Scientist: What is the target, and where does the binder sit on it?

Colleague: It is a single-stranded DNA-binding protein from Adonisia turfae. The site consists mostly of strands, with a few loop residues, and mixes aromatic side chains with polar and charged ones. All structures and binding effects discussed here are predictions, not measurements.

Scientist: The target sequence is: MIFNRQQGETIMANNNTVILTGNLGQAPDVFKDKNGKPFVRLSLATTDSYKPEGSDEWQDQDTVWHTCFAYREAARYAKSFKKGERVKILGKIAYQQTETLLEGEKRFFNNATITVRTIKDARLRKKLDTAEAE

The starting binder, a 116-residue nanobody, is: QVQLVESGGGLVQPRGSLRLSCAASGFTVLSKWMSWYRQAPGKEREMVSTIFPGSDNTNYSDSVKGRFTISRDNAKNTVYLHMNSLKPEDTAVYYCNAWNPPRNPWGQGTQVTVSS

A model of the two together, with the target as the first chain:
């Protein structure tokens, strides 16, 4: 099944698509853009684990923190979640470089952000995401 | 260590003015979403104002729009909240916050009391 903005046609050019499952680090923040339209910022923590060969114990890798933004309909759904809730996000990743002067020297900041296409409740038990793809 | 320290709160008469300061260490305020929140007794914490990274774009709650101004001084690594035309309903503890995952740190707060 394939959708686009025109009622289910094939989605084009998804080179930067990401699927993330993790827990919200805090309650969603709501802002207004220049036109007064609301958008939502999310802090999403993801932690992968693996079982080393020859071990009976799982080991967690470092937690990765993602900054996500939701607009329009996605914002409406996103703002209903609470701190700590587990969610699955389908979105697009982008990198933004910001240049500024600090004490007369150029400084460059490279920030990765994710624009949310869909956000869904993911159960707190260790269910595989493929089992919930329906 | 990431740390935020608020100052500048106090007791003020209605229609008075205050400037709150939030000094940051461990990161650069220019590169982060910096916000002021407040919490009055018996109420939930609410966003008051936010200044966006790398720009002078700002966001205000409806209750303070036109009366409060958020700004920053990058050389001092400090964010300000200029509060004018203060009302008794502005009485709250004011908190500085940075969007700096994973912790998104908060200051300890500074009390603002507006009394008749």

Numbering each chain sequentially, without an antibody scheme, what touches what?

Colleague: In the binder's CDR1, S31 meets target F109, and W33 lies against target F31, F39, R41 and F69. CDR2 also reaches target F31 and F39, through T50, F52 and N59. In CDR3, W99 sits beside target R41, while P101 and P102 rest on target W65. Framework Y37 hydrogen-bonds to target D29. Each candidate mutates the binder and is compared with the baseline, the best design so far.

Scientist: Does S31T tend to improve or spoil binding?

Colleague: It tends to spoil predicted binding. The serine rests against target F109, whereas the threonine candidate cannot be placed reliably. Its extra methyl group may fit poorly beside that ring.

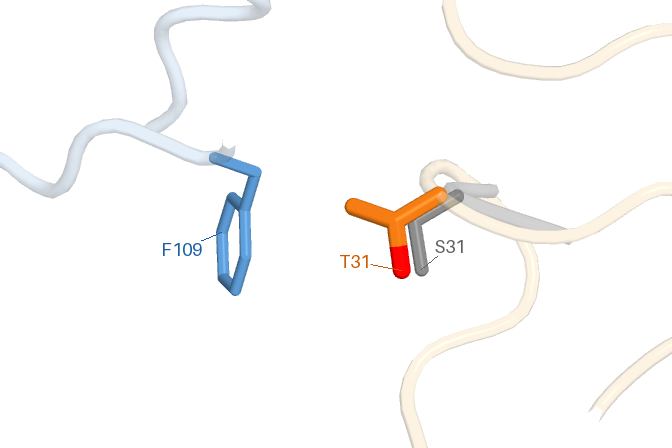
Binder S31T beside target F109, with the old side chain gray, the new one orange and the target blue. In every panel, a dashed line is a polar contact in that particular model; the discussion ignores those that don't recur across predictions.

Scientist: Does W99F retain, exceed or fall short of the baseline's binding?

Colleague: It is predicted to fall short. The tryptophan spans target Q26, R41, L42, S43 and T67, and hydrogen-bonds to T67. Phenylalanine yields no dependable pose, perhaps because its ring is smaller and has no hydrogen-bond donor.

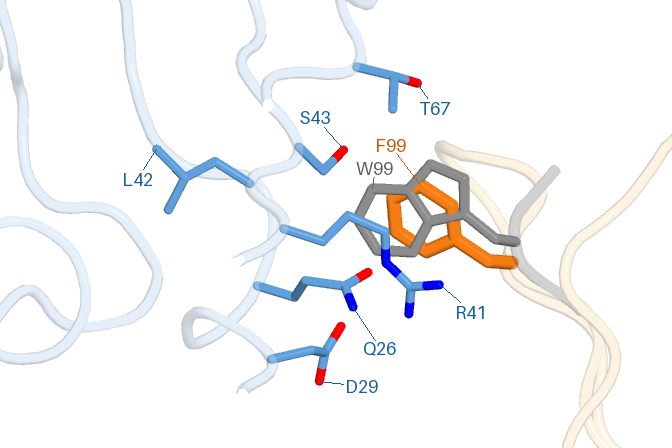
Binder W99F with target Q26, R41, L42, S43 and T67.

Scientist: After N104S, does the binder attach better?

Colleague: Yes, it is predicted to attach better, and N104S enters the baseline. This CDR3 asparagine hydrogen-bonds to target Q26, while serine makes no consistent contact, so the contacts do not explain the gain.

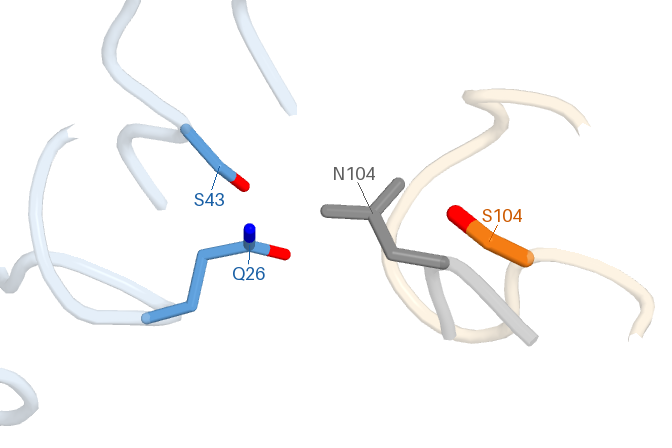
Binder N104S with target Q26 and S43.

Scientist: Can N57H be regarded as beneficial for engaging the target?

Colleague: Yes, the computed benefit is large, and it is carried forward with N104S. The CDR2 asparagine only grazes target K34. Histidine lies against target D33 and K34 and hydrogen-bonds to the backbone of target K32 and D33. Its ring seems to supply both a packing surface and well-placed polar atoms where the strand turns into a loop.

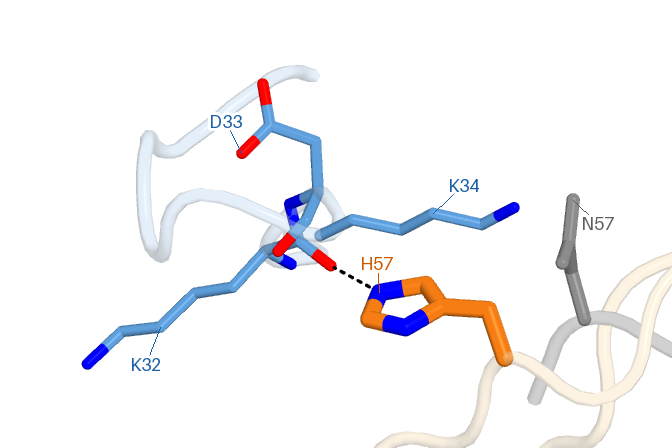
Binder N57H with target K32, D33 and K34.

Scientist: In which direction does N59L shift affinity?

Colleague: Sharply downward, by prediction. The asparagine touches target F31 and hydrogen-bonds to the backbone of target K32. With leucine, no convincing binding arrangement emerges. Although similar in size, its side chain cannot make that bond, which probably matters.

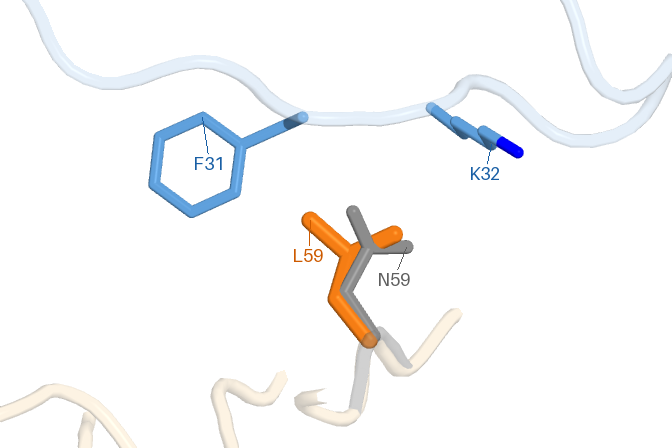
Binder N59L laid onto the earlier design's pose, with target F31 and K32.

Scientist: Is F52L likely to improve binding or spoil it?

Colleague: It is expected to spoil it. In the baseline, the phenylalanine nestles against target F31 and F39, but leucine merely brushes F39. A flat ring apparently fills this aromatic patch better than a smaller, branched chain.

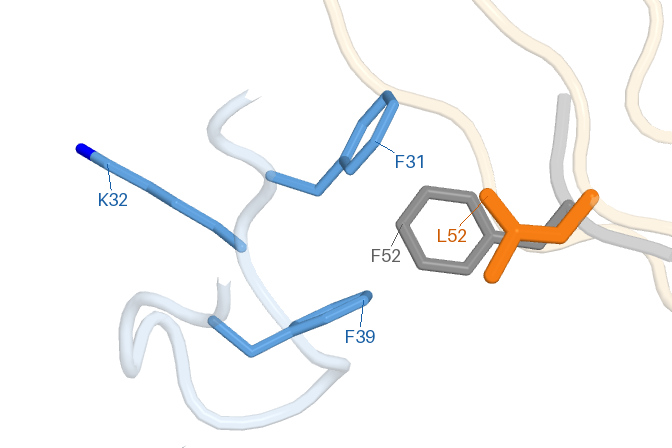
Binder F52L with target F31, K32 and F39.

Scientist: Does T28S exceed the baseline's binding, retain it or fall short?

Colleague: It retains about the same predicted binding, so the baseline keeps threonine. That CDR1 residue skims target T100 and L101, while serine contacts T100 and hydrogen-bonds to it. A new hydrogen bond need not help, possibly because it just replaces one with water.

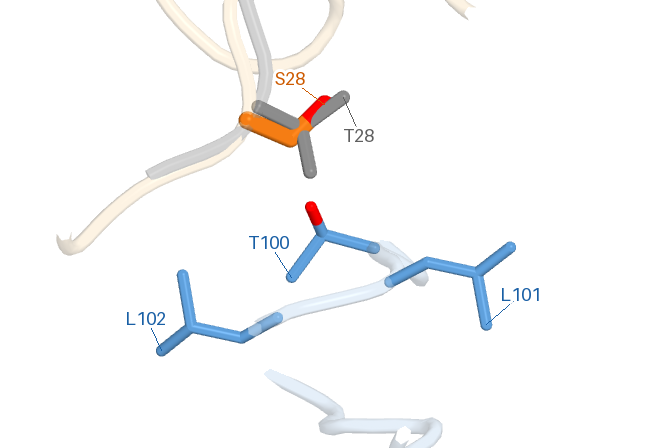
Binder T28S with target T100, L101 and L102.

Scientist: With F52Y, does the binder attach better than before?

Colleague: No, it is modelled to attach far less well. Phenylalanine's contacts with target F31 and F39 give way to an uncertain pose. Tyrosine keeps the ring, so aromatic character alone seems insufficient. Its hydroxyl may be crowded or lack a polar partner.

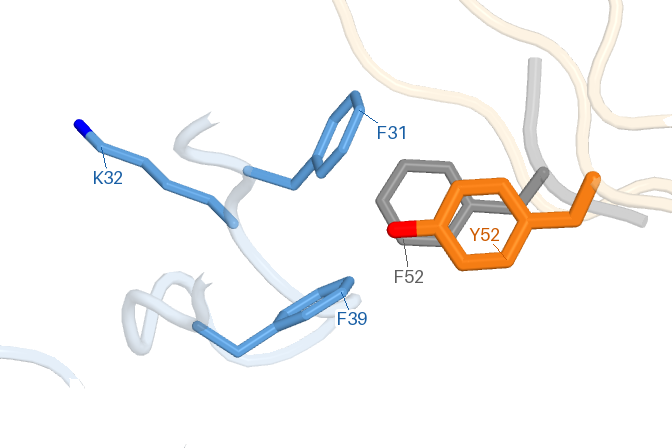
Binder F52Y with target F31, K32 and F39.

Scientist: Is W33D beneficial for engagement?

Colleague: No, it is predicted to be inconsequential, and tryptophan stays. Its broad contact with target F31, F39, R41 and F69 is exchanged for a salt bridge to R41. Binder T28 gains contact with target F109, binder L30 gains target T98, and binder S31 forms a backbone hydrogen bond with target N111. Binder H57 loses its bond to the target D33 backbone. These gains and losses plausibly cancel.

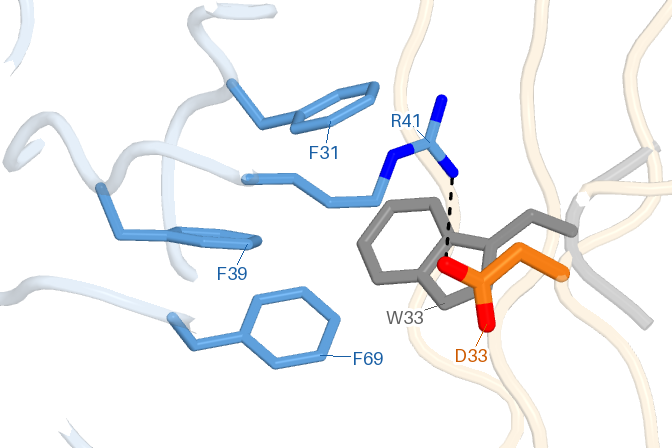
Binder W33D with target F31, F39, R41 and F69.

Scientist: Which way does F52I move affinity?

Colleague: Downward, with a large predicted drop. Isoleucine gives up phenylalanine's contact with target F31 and scarcely reaches target F39. As with leucine, being hydrophobic seems not to be enough, and branching close to the backbone may make the fit poorer still.

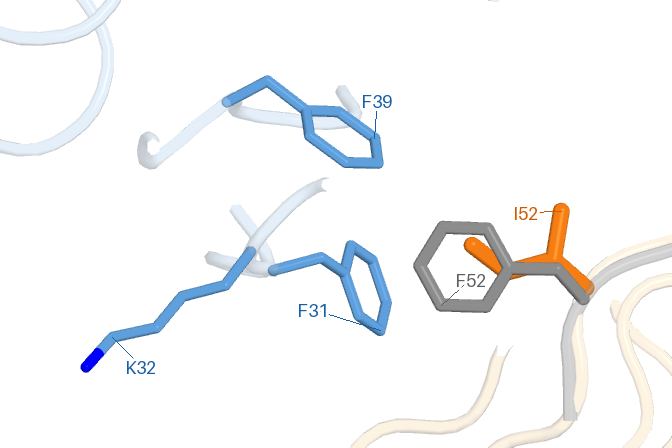
Binder F52I with target F31, K32 and F39.

Scientist: Does W33L tend to help or harm binding?

Colleague: It harms predicted binding severely. Tryptophan covers target F31, F39, R41 and F69, whereas the leucine candidate has no trustworthy placement. Leucine presumably offers too little surface to replace the ring, and it cannot compensate with aspartate's salt bridge.

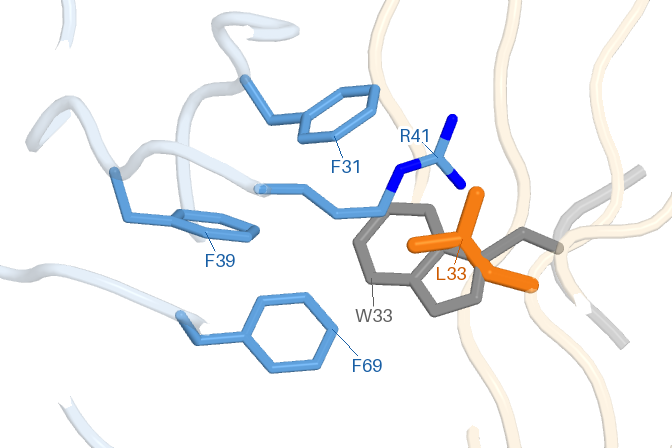
Binder W33L with target F31, F39, R41 and F69.

Scientist: And does W33I match, exceed or fall short of the baseline?

Colleague: It falls far short in the predictions, with no reliable pose to replace tryptophan's contacts. The variants suggest that this position needs a partner for target R41, either a broad aromatic face or a negative charge. Isoleucine offers neither.

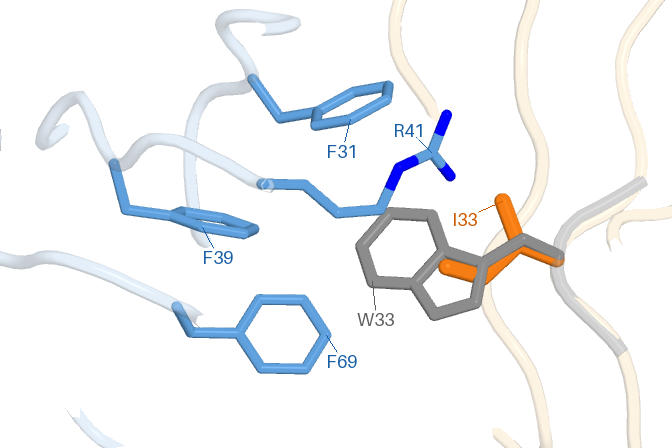
Binder W33I laid onto the earlier design's pose, with target F31, F39, R41 and F69.

Scientist: Does N59K make the binder attach better?

Colleague: No, predicted attachment is much weaker, and the pose is unresolved. Asparagine's short amide reaches the target K32 backbone while resting on target F31. Lysine may be too long to do the same, and its charge could repel K32.

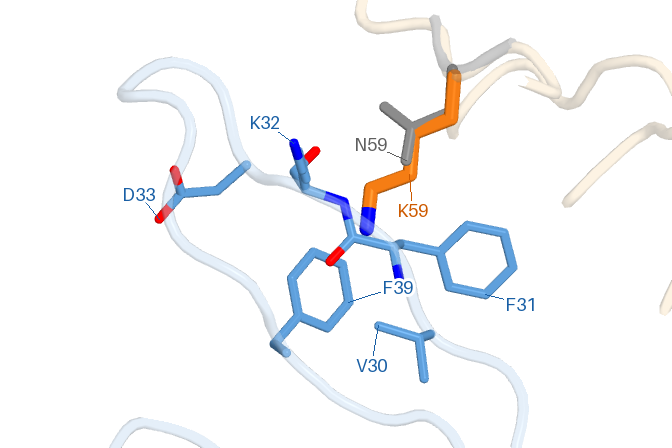
Binder N59K laid onto the earlier design's pose, with target V30, F31, K32, D33 and F39.

Scientist: Can H57Q be counted as beneficial?

Colleague: No, it is computed to be highly detrimental. Histidine's backbone bonds and packing along target K32 to K34 disappear, and glutamine only grazes target F39. The binder shifts: its L30 and S31 gain target T100 and F109 respectively, its D62 forms a salt bridge with target K32, and its K65 leaves that like charge. However, binder W33 loses target F39, and binder F52 loses target F31. Histidine may therefore help hold the aromatic contacts in place.

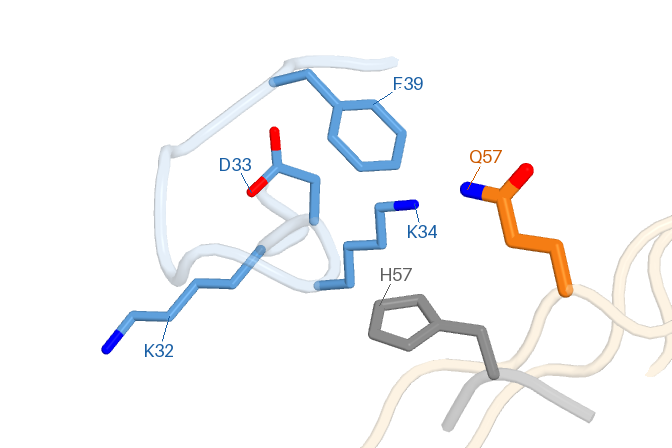
Binder H57Q with target K32, D33, K34 and F39.

Scientist: In which direction does G54F take affinity?

Colleague: Upward; predicted affinity rises, and G54F joins N57H and N104S in the baseline. This CDR2 glycine has no lasting contact, whereas phenylalanine lies on target T98 and F109. Binder L30 also gains target T100 and L102, and binder S31 gains target F109. The ring appears to fill unused space and settle CDR1 against the same patch.

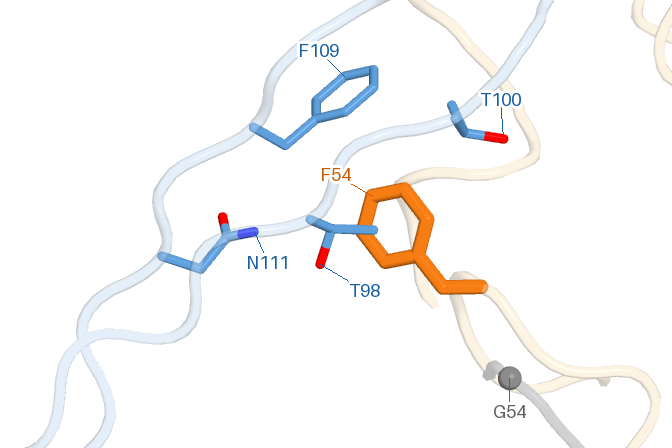
Binder G54F with target T98, T100, F109 and N111.

Scientist: Does H57D tend to improve or spoil binding?

Colleague: It is predicted to spoil it badly. Aspartate forms a salt bridge with target K34 but gives up histidine's packing and its bonds to the backbone of target K32 and D33. Pairing with a flexible lysine is probably a poor substitute for that close fit.

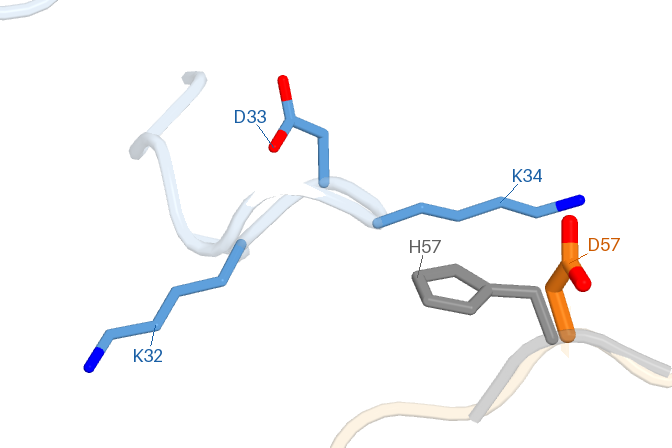
Binder H57D with target K32, D33 and K34.

Scientist: Does N59Y retain the baseline's binding, exceed it or fall short?

Colleague: Its modelled binding falls far short. Tyrosine touches target F31 and K32 but lacks asparagine's bond to the K32 backbone. Binder M47 gains target D29, while binder L30 loses target L102 and binder H57 loses its bond to the target D33 backbone. The bulkier ring may disturb neighbouring contacts as well as removing a useful bond.

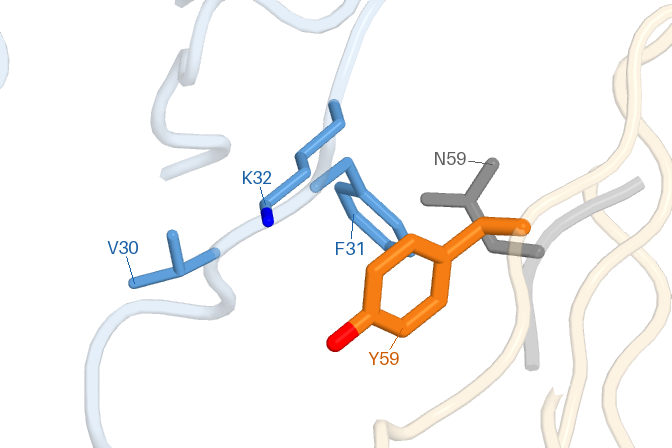
Binder N59Y with target V30, F31 and K32.

Scientist: After T50P, does the binder attach better?

Colleague: No, it is expected to attach much less well. Both residues touch target F31, but with proline, binder L30 loses target T100 and L102, and binder S31 loses target F109. Proline restricts the backbone and removes an amide hydrogen, so a distortion in CDR2 may spread to CDR1.

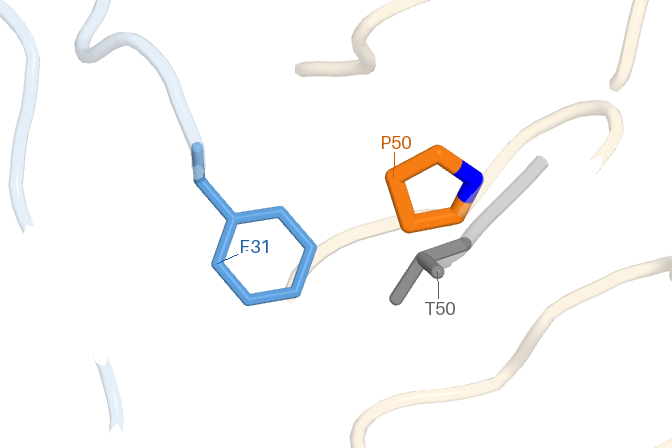
Binder T50P with target F31.

Scientist: Which design comes out best overall?

Colleague: The one carrying G54F+N57H+N104S, which is predicted to bind far better than the start and has a confidently modelled interface. Its sequence is: QVQLVESGGGLVQPRGSLRLSCAASGFTVLSKWMSWYRQAPGKEREMVSTIFPFSDHTNYSDSVKGRFTISRDNAKNTVYLHMNSLKPEDTAVYYCNAWNPPRSPWGQGTQVTVSS

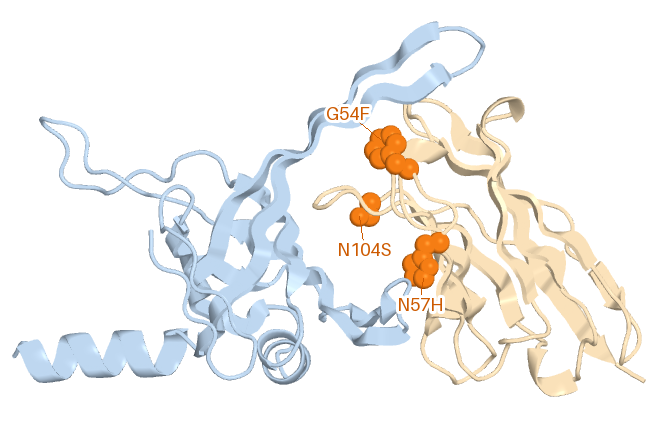
The final complex, with the target pale blue, the binder pale orange and the side chains of G54F+N57H+N104S as orange spheres.

Scientist: So what does this target want from a binder?

Colleague: The predictions favor aromatic packing beside hydrogen bonds to the target's backbone. Binder W33 and F52 cover target F31 and F39, while binder F54 extends the interface to target T98 and F109. Histidine at binder position 57 and asparagine at 59 hold the backbone around target K32 and D33. In CDR3, they favor tryptophan over phenylalanine at 99, and serine at 104 for reasons the contacts leave unclear.

They tolerate serine at binder position 28, and aspartate at 33, where it pairs with target R41. They disfavor leucine or isoleucine at binder positions 33 and 52, tyrosine at 52, threonine at 31 and proline at 50. They also weigh heavily against giving up the bonds that binder H57 and N59 make to the target's backbone, even in exchange for a salt bridge or a larger ring.